Reading a Basic, Phenylalanine-Studded Surface with a Nanobody

The surface covered here belongs to UPF0102 protein A2365_01075, from Parcubacteria group. It is rich in positive charge, with a greasy phenylalanine patch at one side and a lone acidic residue near the middle. The binder is a nanobody, a single antibody domain that reaches its target mainly through three loops, CDR1 to CDR3. Every structure and every verdict on binding below was computed; none was measured in a laboratory.

Target sequence: MDGKKKKNNKKLGKIGEEMAEDFLKKKGYDVVDRNFRTKWGEIDLVCRKKDVIIFVEVKTRIGEKFGLPEDAFNKDKMFRLRRNADAYMAFNAKQFSSYKIEGVCIVMDERELDRARRIDHYEDLN

Starting nanobody: DVQLQESGGGLVQAGGSLRLSCAASGSLLSFYNVGWWRQAPGKEREFVARINDDGETFLADSVKGRFTISIDSAENTLALQMNRLKPEDTAVYYCFAFSETVYWGQGTQVTVSS

Here is the predicted structure of the unmutated complex.
Amino acid sequence: MDGKKKKNNKKLGKIGEEMAEDFLKKKGYDVVDRNFRTKWGEIDLVCRKKDVIIFVEVKTRIGEKFGLPEDAFNKDKMFRLRRNADAYMAFNAKQFSSYKIEGVCIVMDERELDRARRIDHYEDLN
Amino acid sequence: DVQLQESGGGLVQAGGSLRLSCAASGSLLSFYNVGWWRQAPGKEREFVARINDDGETFLADSVKGRFTISIDSAENTLALQMNRLKPEDTAVYYCFAFSETVYWGQGTQVTVSS
């Protein structure tokens, strides 16, 4: 039971990341890297717009029941995101002048877990 | 401290294949990310392929289906198998290894003639 539930959540997260990538591409983002590992965790998507690199955290949920907006990107999560961003910038410092951190929340349909009911985009989380 | 050396570059006809290798002075398996970037004349460097420390591989959209990345842990080498090469694959290819700092190789030239 737990193994199957964790397996389904992993697949759901993958589907959510793909949806986020498509959504961002339609908004003119250039997706240049995915799932980059650091000692602070993993960067879900790395995007570019002109000289600005944009690190995107993707969240996938089932249904409309959310925690409060502040629960989406709490202080601990933002600390890790900033550390991941700093590590990536050190890796690519000569190519980019600045960065932003953004979030994409994919709200999946409760009845069809491969369909998004809503996609929320949170810009300027720095 | 870690030294990376690329080899296997050269001139090849379009549609051909090349295999790049990257030898490392330290264990490649100790890094969070190892992989390849490339830089064509007059262009910015671009991501090509990467392996994470859990063995997952990632390839740029432009090379998916044509390139394969692998680690030979016994030989401690990173390889990039490049098939169905196109003139737009012409670039200097750089091996990298990343954990808390990044190590780059010196680069190896790949030239694909039409």

Residues are counted sequentially along each chain, not by an antibody scheme. On the target, Lys10, Lys14, Lys25, Arg34, Arg37, Lys39 and Arg48 supply the positive charge, Asp33 is the acidic exception, and Phe36, Ala87 and Phe91 form the greasy patch. In the starting model, the binder's CDR3 covered Phe91, while its CDR1 and CDR2 lay along the strand from Asp33 to Arg37. Each candidate below was built on the working design, the best one so far.

1. The first mutation was F98R, in CDR3. Phe98 had packed against the target's Phe36, Ala87 and Phe91. After F98R, the binder was predicted to hold on to the target more loosely than the working design, which stayed unchanged. The model gave no trustworthy placement for Arg98. A likely reason is that a charged side chain is a poor replacement for an aromatic one among greasy neighbors.

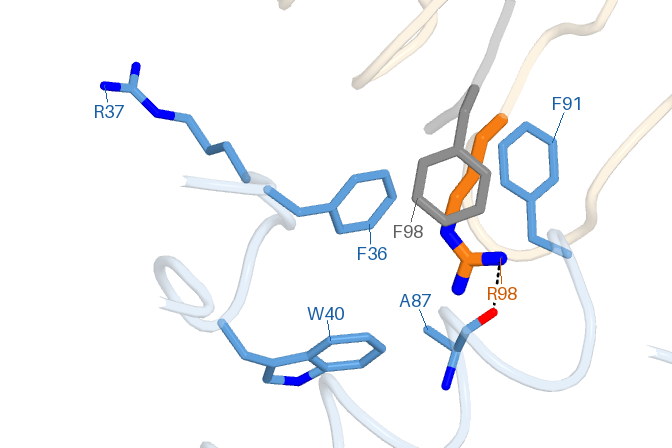
F98R in close-up, with the old side chain gray, the new one orange and target residues including Phe36, Ala87 and Phe91 blue. Dashes in these pictures mark polar contacts in a single prediction; a bond that most other predictions lack is treated as absent in the text.

2. Two CDR2 mutations came together, R50N and D54Y. Arg50 had formed a salt bridge with the target's Asp33, hydrogen-bonded to the backbone of Arg34 and Asn35, and packed on Phe36; Asp54 had paired with Arg37. With both changes, binding was expected to decrease relative to the working design, which was kept. Neither new residue could be placed reliably. Both swaps removed a charge that had faced its opposite, but the pair cannot show which one mattered.

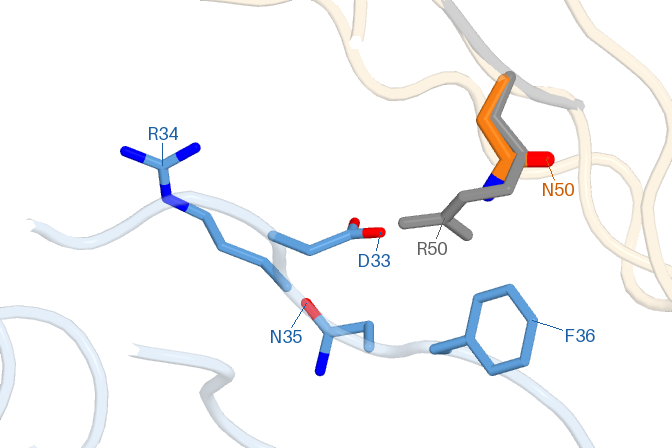
R50N laid onto the earlier design's pose, near target residues Asp33, Arg34, Asn35 and Phe36.

3. The next candidate carried R50N alone, changing the residue that had paired with Asp33 while leaving Asp54 in place. The computed consequence was that binding worsened, and the working design stood. Asn50 had no dependable position in the model. Asparagine is polar but uncharged, so the probable cost was the lost attraction to Asp33. This mutation was therefore harmful by itself, while the effect of D54Y remained unknown.

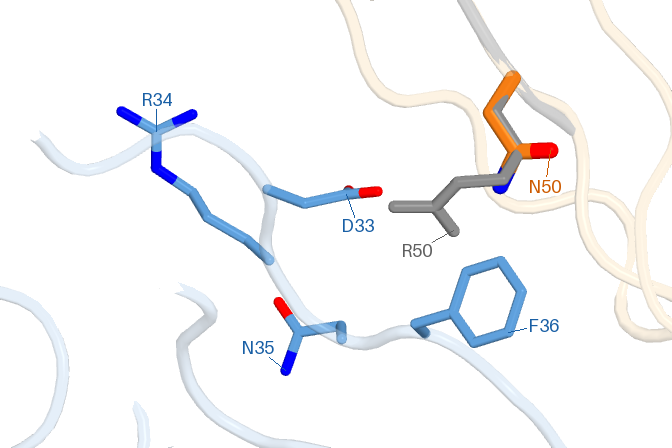
R50N as a single mutation, laid onto the earlier design's pose beside Asp33, Arg34, Asn35 and Phe36.

4. R50A put a small, uncharged side chain at the same position, in place of the arginine that had bridged to Asp33 and reached the backbone of Arg34 and Asn35. This presumably made the binder inferior to the working design, which was retained. The pose around Ala50 was too uncertain to read. Alanine can neither carry a charge nor hydrogen-bond through its side chain, which probably explains the loss.

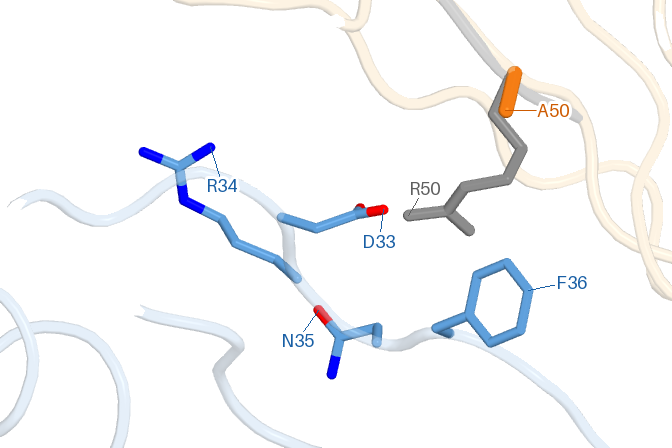
R50A laid onto the earlier design's pose, with Asp33, Arg34, Asn35 and Phe36 of the target.

5. This candidate paired F58L in CDR2 with E100Y in CDR3. Phe58 had packed on the target's Asn35, and Glu100 had both packed on Lys39 and formed a salt bridge with it. With the two mutations, the binder was modelled as holding the target more loosely than the working design, which went forward unaltered. Neither replacement settled into a believable position. Losing the negative charge opposite Lys39 may have hurt, but the effects cannot be separated.

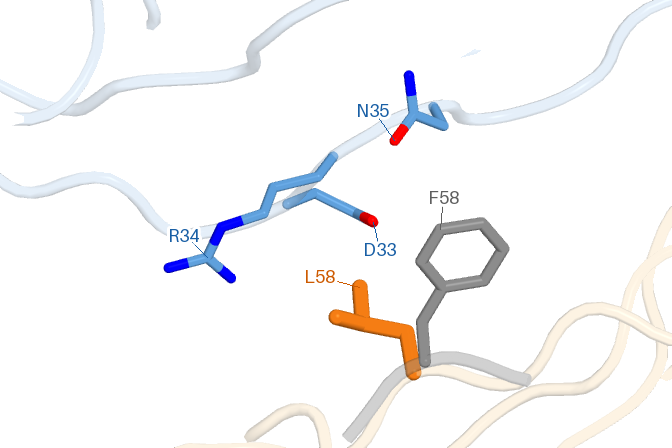
F58L in close-up, near target residues Asp33, Arg34 and Asn35.

6. N33M changed a CDR1 residue that had packed on the target's Phe36 and hydrogen-bonded to the backbone of Arg37. Binding was expected to decrease relative to the working design, so Asn33 stayed. The model offered no firm location for Met33. Methionine's side chain is greasy and cannot replace asparagine's hydrogen bond, which is the likeliest reason.

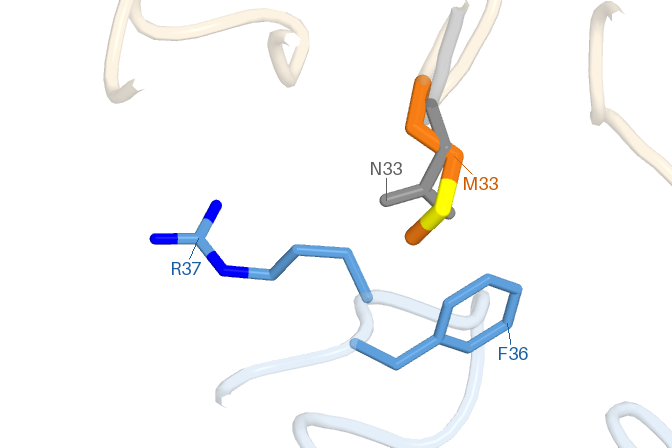
N33M laid onto the earlier design's pose, next to Phe36 and Arg37 of the target.

7. F96Y altered a CDR3 residue that had packed on the target's Phe91. The consequence, as predicted, was a large improvement in binding, and F96Y was carried into the working design. Tyr96 still packed on Phe91. Elsewhere, the binder's Phe47 gained packing on Asp33, while Arg50 lost its hydrogen bond to the backbone of Asn35 and Glu100 kept only its salt bridge with Lys39. Tyrosine keeps the aromatic ring and adds a polar group, but these contacts do not account for so large a gain.

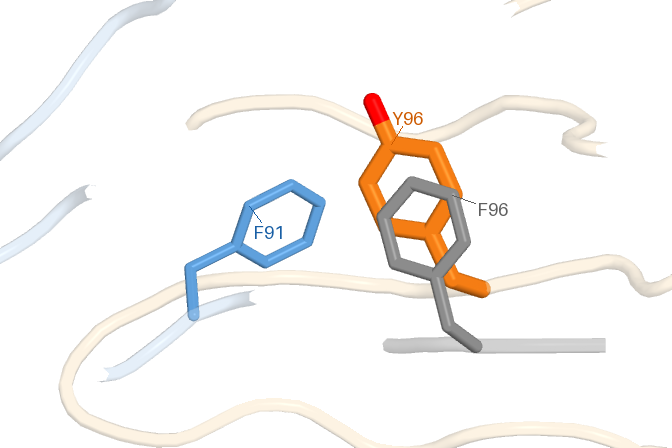
F96Y in close-up, beside the target's Phe91.

8. E56T in CDR2 and V102I in CDR3 were tried together. Glu56 had formed salt bridges with the target's Lys10 and Lys14, and Val102 had packed on Phe91. The pair presumably made the binder far inferior to the working design, which was kept. Thr56 made no lasting contact with the target, whereas Ile102 still packed on Phe91. The loss of a negative charge facing two lysines is a plausible cause, though V102I was not tested separately.

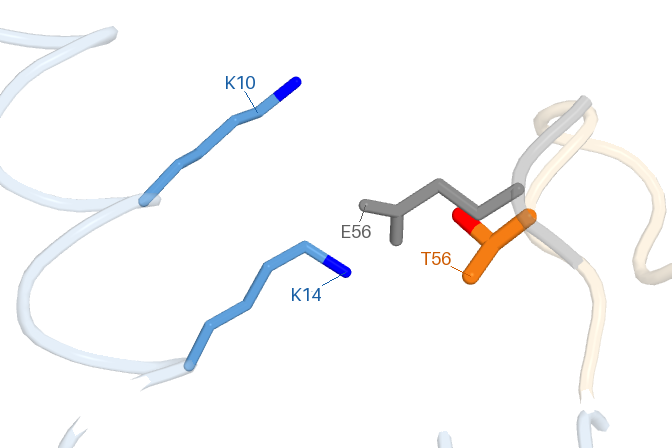
E56T in close-up, near Lys10 and Lys14 of the target.

9. V102R replaced the CDR3 valine that had packed on the target's Phe91. After this mutation, the binder was predicted to hold on much more loosely than the working design, which did not change. Arg102 could not be positioned with any confidence. A large charged side chain probably fits badly where a small greasy one had met an aromatic ring.

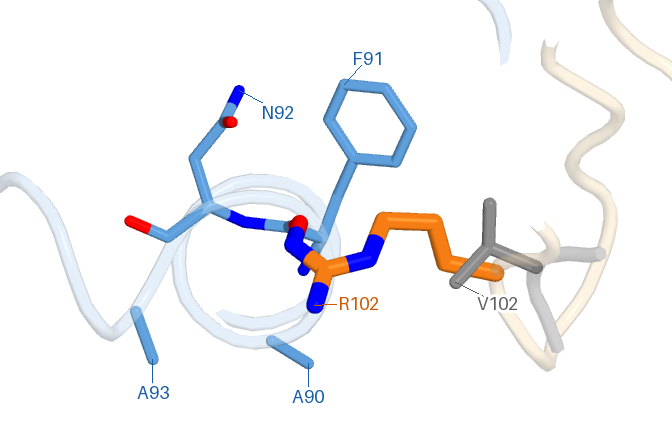
V102R in close-up, with Ala90, Phe91, Asn92 and Ala93 of the target.

10. E56R and Y96F came together. Glu56 had paired with the target's Lys10 and Lys14, and Tyr96 had packed on Phe91. Binding was expected to drop sharply relative to the working design, which kept both original residues. Arg56 formed a salt bridge with the target's Glu42 instead, and Phe96 still packed on Phe91. Y96F simply reverses the seventh candidate's mutation, which could account for much of the loss; how much E56R added is unclear.

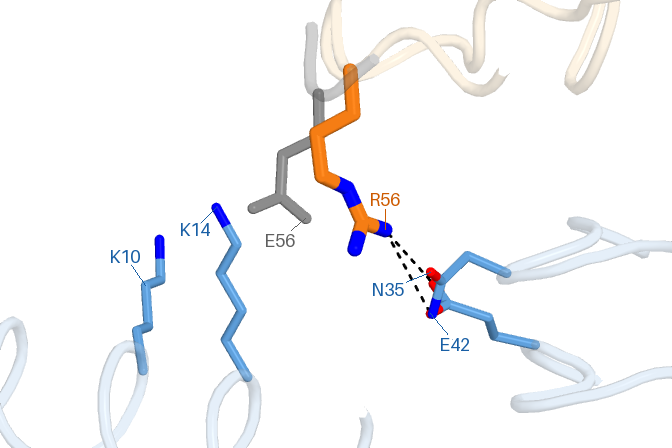
E56R in close-up, with target residues Lys10, Lys14, Asn35 and Glu42.

11. F98Y changed the CDR3 phenylalanine that, in the working design, packed on the target's Phe36, Thr38 and Phe91. The computed consequence was that binding held at about the same level, and Phe98 was kept. Tyr98 packed on the same three residues, and the binder's Asn33 also packed on Arg37. Retaining an aromatic ring probably preserved the contact.

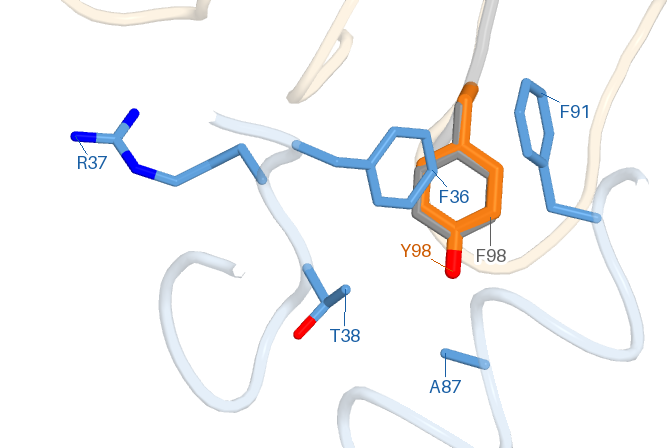
F98Y in close-up, near Phe36, Arg37, Thr38, Ala87 and Phe91 of the target.

12. D54E lengthened a CDR2 side chain that had formed a salt bridge with the target's Arg37. The change presumably made the binder inferior to the working design, which retained Asp54. Glu54 kept the salt bridge and even packed on Arg37, so its own contacts do not explain the result. One possible cost lay nearby, where the binder's Glu56 now sat close to the target's Glu42, which has the same charge.

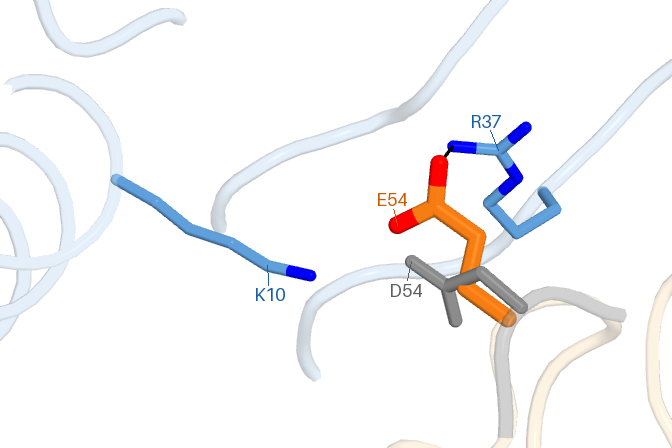
D54E in close-up, with the target's Lys10 and Arg37.

13. Y32F in CDR1 was combined with E56Y in CDR2. Tyr32 had packed on the target's Arg37, Thr38 and Lys39, and Glu56 had bridged to Lys10 and Lys14. Carrying both, the binder was modelled as gripping the target much more loosely than the working design, which was left as it was. Phe32 kept all three of its neighbors, while Tyr56 only packed on Lys14. The missing charge at position 56 is the more visible change, but the two effects were not isolated.

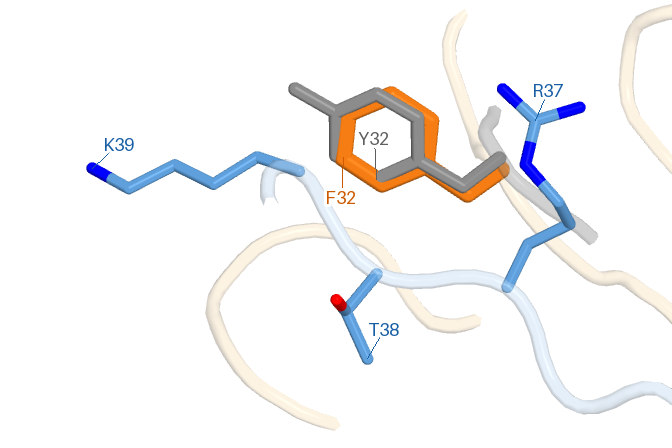
Y32F in close-up, beside Arg37, Thr38 and Lys39 of the target.

14. R50K exchanged one positively charged CDR2 residue for another. In the working design, Arg50 had paired with the target's Asp33, hydrogen-bonded to the backbone of Arg34 and packed on Phe36. Binding was expected to increase relative to the working design, and R50K was carried forward. Lys50 kept the salt bridge and hydrogen-bonded to the backbone of both Arg34 and Asn35, though the packing on Phe36 was gone. The retained charge suits Asp33, and the additional hydrogen bond may have helped.

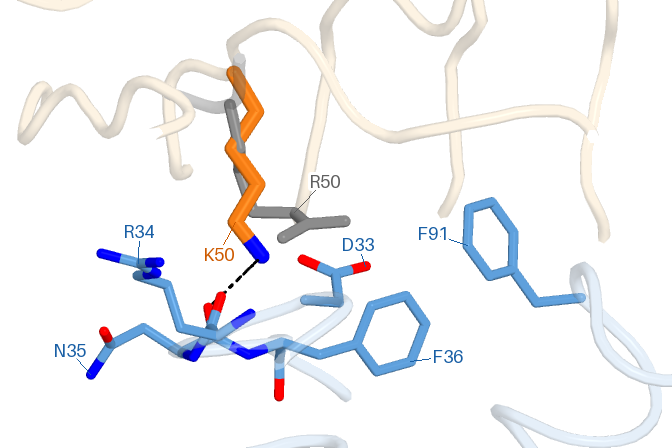
R50K in close-up, with target residues Asp33, Arg34, Asn35, Phe36 and Phe91.

15. F58Y and L59W changed neighboring CDR2 residues. Phe58 had packed on the target's Arg34 and Asn35, while Leu59 had made only slight contact with Arg34. The predicted consequence was that binding improved, and both mutations joined the working design. Tyr58 packed on the same two residues, and the backbone of residue 59 now hydrogen-bonded to Arg34. The binder's Lys64 also no longer sat close to Arg34, which may have eased a repulsion between like charges. Credit cannot be divided between the two.

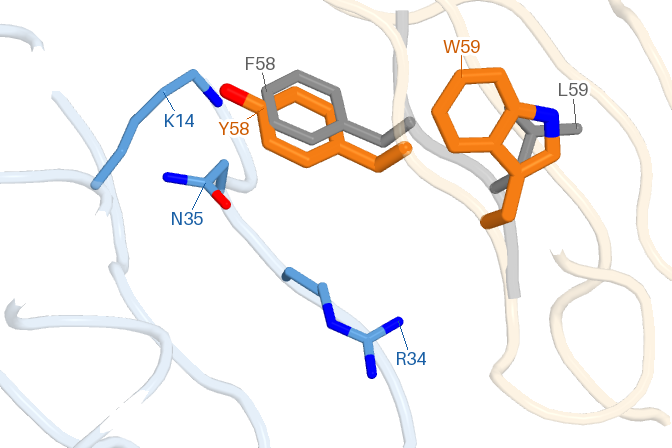
F58Y and L59W in close-up, near Lys14, Arg34 and Asn35 of the target.

16. D53Q in CDR2 was joined by E100D in CDR3. Asp53 had packed on and paired with the target's Arg37, and Glu100 had formed a salt bridge with Lys39. The combination presumably made the binder inferior to the working design, which kept both residues. Gln53 found no stable partner on the target, and Asp100 hardly met Lys39. Weaker charge pairing probably contributed, with the two shares unresolved.

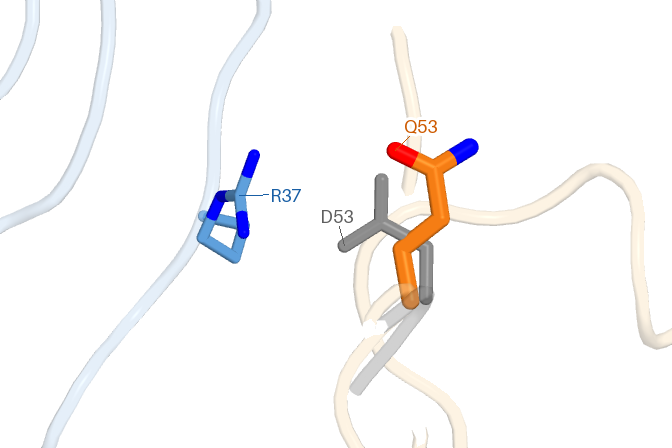
D53Q in close-up, beside the target's Arg37.

17. Y96S shortened the CDR3 tyrosine that had packed on the target's Phe91. After it, the binder was predicted to hold on to the target much more loosely than the working design, so Tyr96 remained. Ser96 made only marginal contact with Phe91. Serine is small and has no aromatic ring, which likely left that packing unfilled.

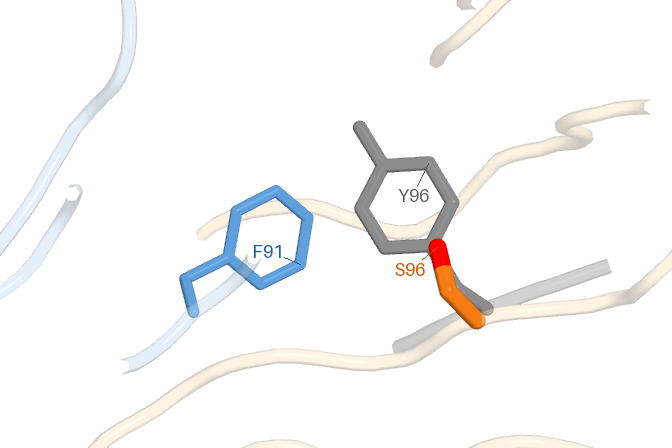
Y96S in close-up, with Phe91 of the target.

18. L29S in CDR1 was paired with V102T in CDR3. Leu29 had no steady contact with the target, and Val102 had packed on Phe91. Binding was expected to stay about level with the working design, which was not replaced. Ser29 remained without a steady partner, and Thr102 still packed on Phe91. Threonine is close to valine in size, which may be why the contact survived.

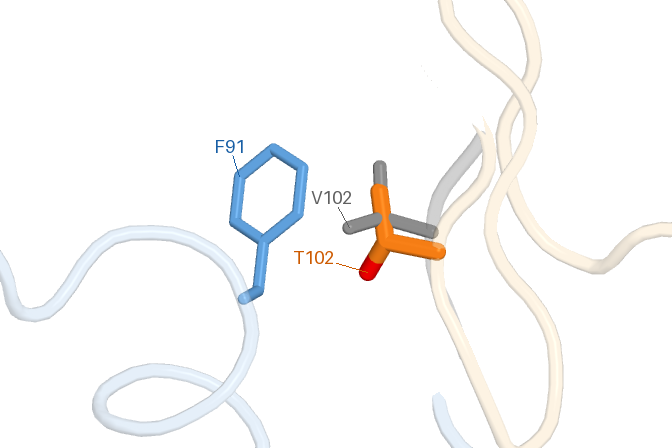
V102T in close-up, near the target's Phe91.

19. N33Y enlarged the CDR1 residue that had packed on the target's Phe36 and hydrogen-bonded to the backbone of Arg37. The computed consequence was that binding worsened greatly, and Asn33 was kept. Tyr33 had no pose worth interpreting. The much bulkier side chain probably did not suit the space that asparagine had occupied.

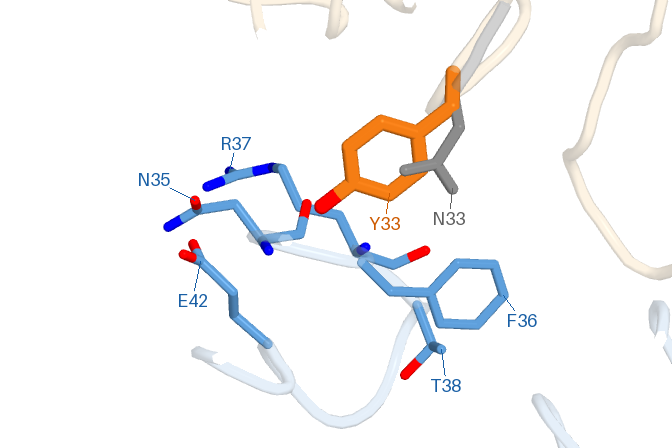
N33Y laid onto the earlier design's pose, with Asn35, Phe36, Arg37, Thr38 and Glu42 of the target.

The best design overall was the one reached at the fifteenth candidate, carrying R50K, F58Y, L59W and F96Y. It was predicted to bind far better than the starting nanobody.

Best design: DVQLQESGGGLVQAGGSLRLSCAASGSLLSFYNVGWWRQAPGKEREFVAKINDDGETYWADSVKGRFTISIDSAENTLALQMNRLKPEDTAVYYCYAFSETVYWGQGTQVTVSS

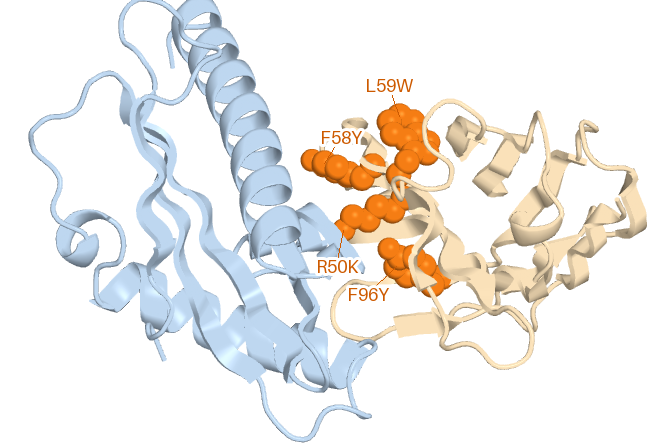
The whole complex, with the target pale blue, the binder pale orange and the side chains that differ from the start shown as orange spheres.

What does this target want from a binder? At Phe91, the predictions favor tyrosine at position 96: phenylalanine was much weaker there in the starting design, and serine was much weaker too. Position 98 wants an aromatic ring, either phenylalanine or tyrosine, and not arginine. Position 102 wants something compact; valine served well, threonine appeared tolerable alongside L29S, and arginine was strongly disfavored.

Opposite Asp33, position 50 needs a positive charge. Lysine was favored over arginine, while asparagine and alanine both fell short. Position 33 is best left as asparagine, since neither methionine nor tyrosine was an acceptable substitute.

Against the basic residues, the predictions favor acidic side chains: aspartate at 53 and 54 for Arg37, and glutamate at 56 for Lys10 and Lys14 and at 100 for Lys39. Charge alone is not enough, because glutamate at 54 was worse than aspartate. The evidence at 53, 56 and 100 is less certain, as those positions were changed only alongside others. Tyrosine at 58 with tryptophan at 59 was favored as a pair, and only as a pair. Above all, avoid placing charge against the phenylalanine patch or removing it where the target offers an opposite charge.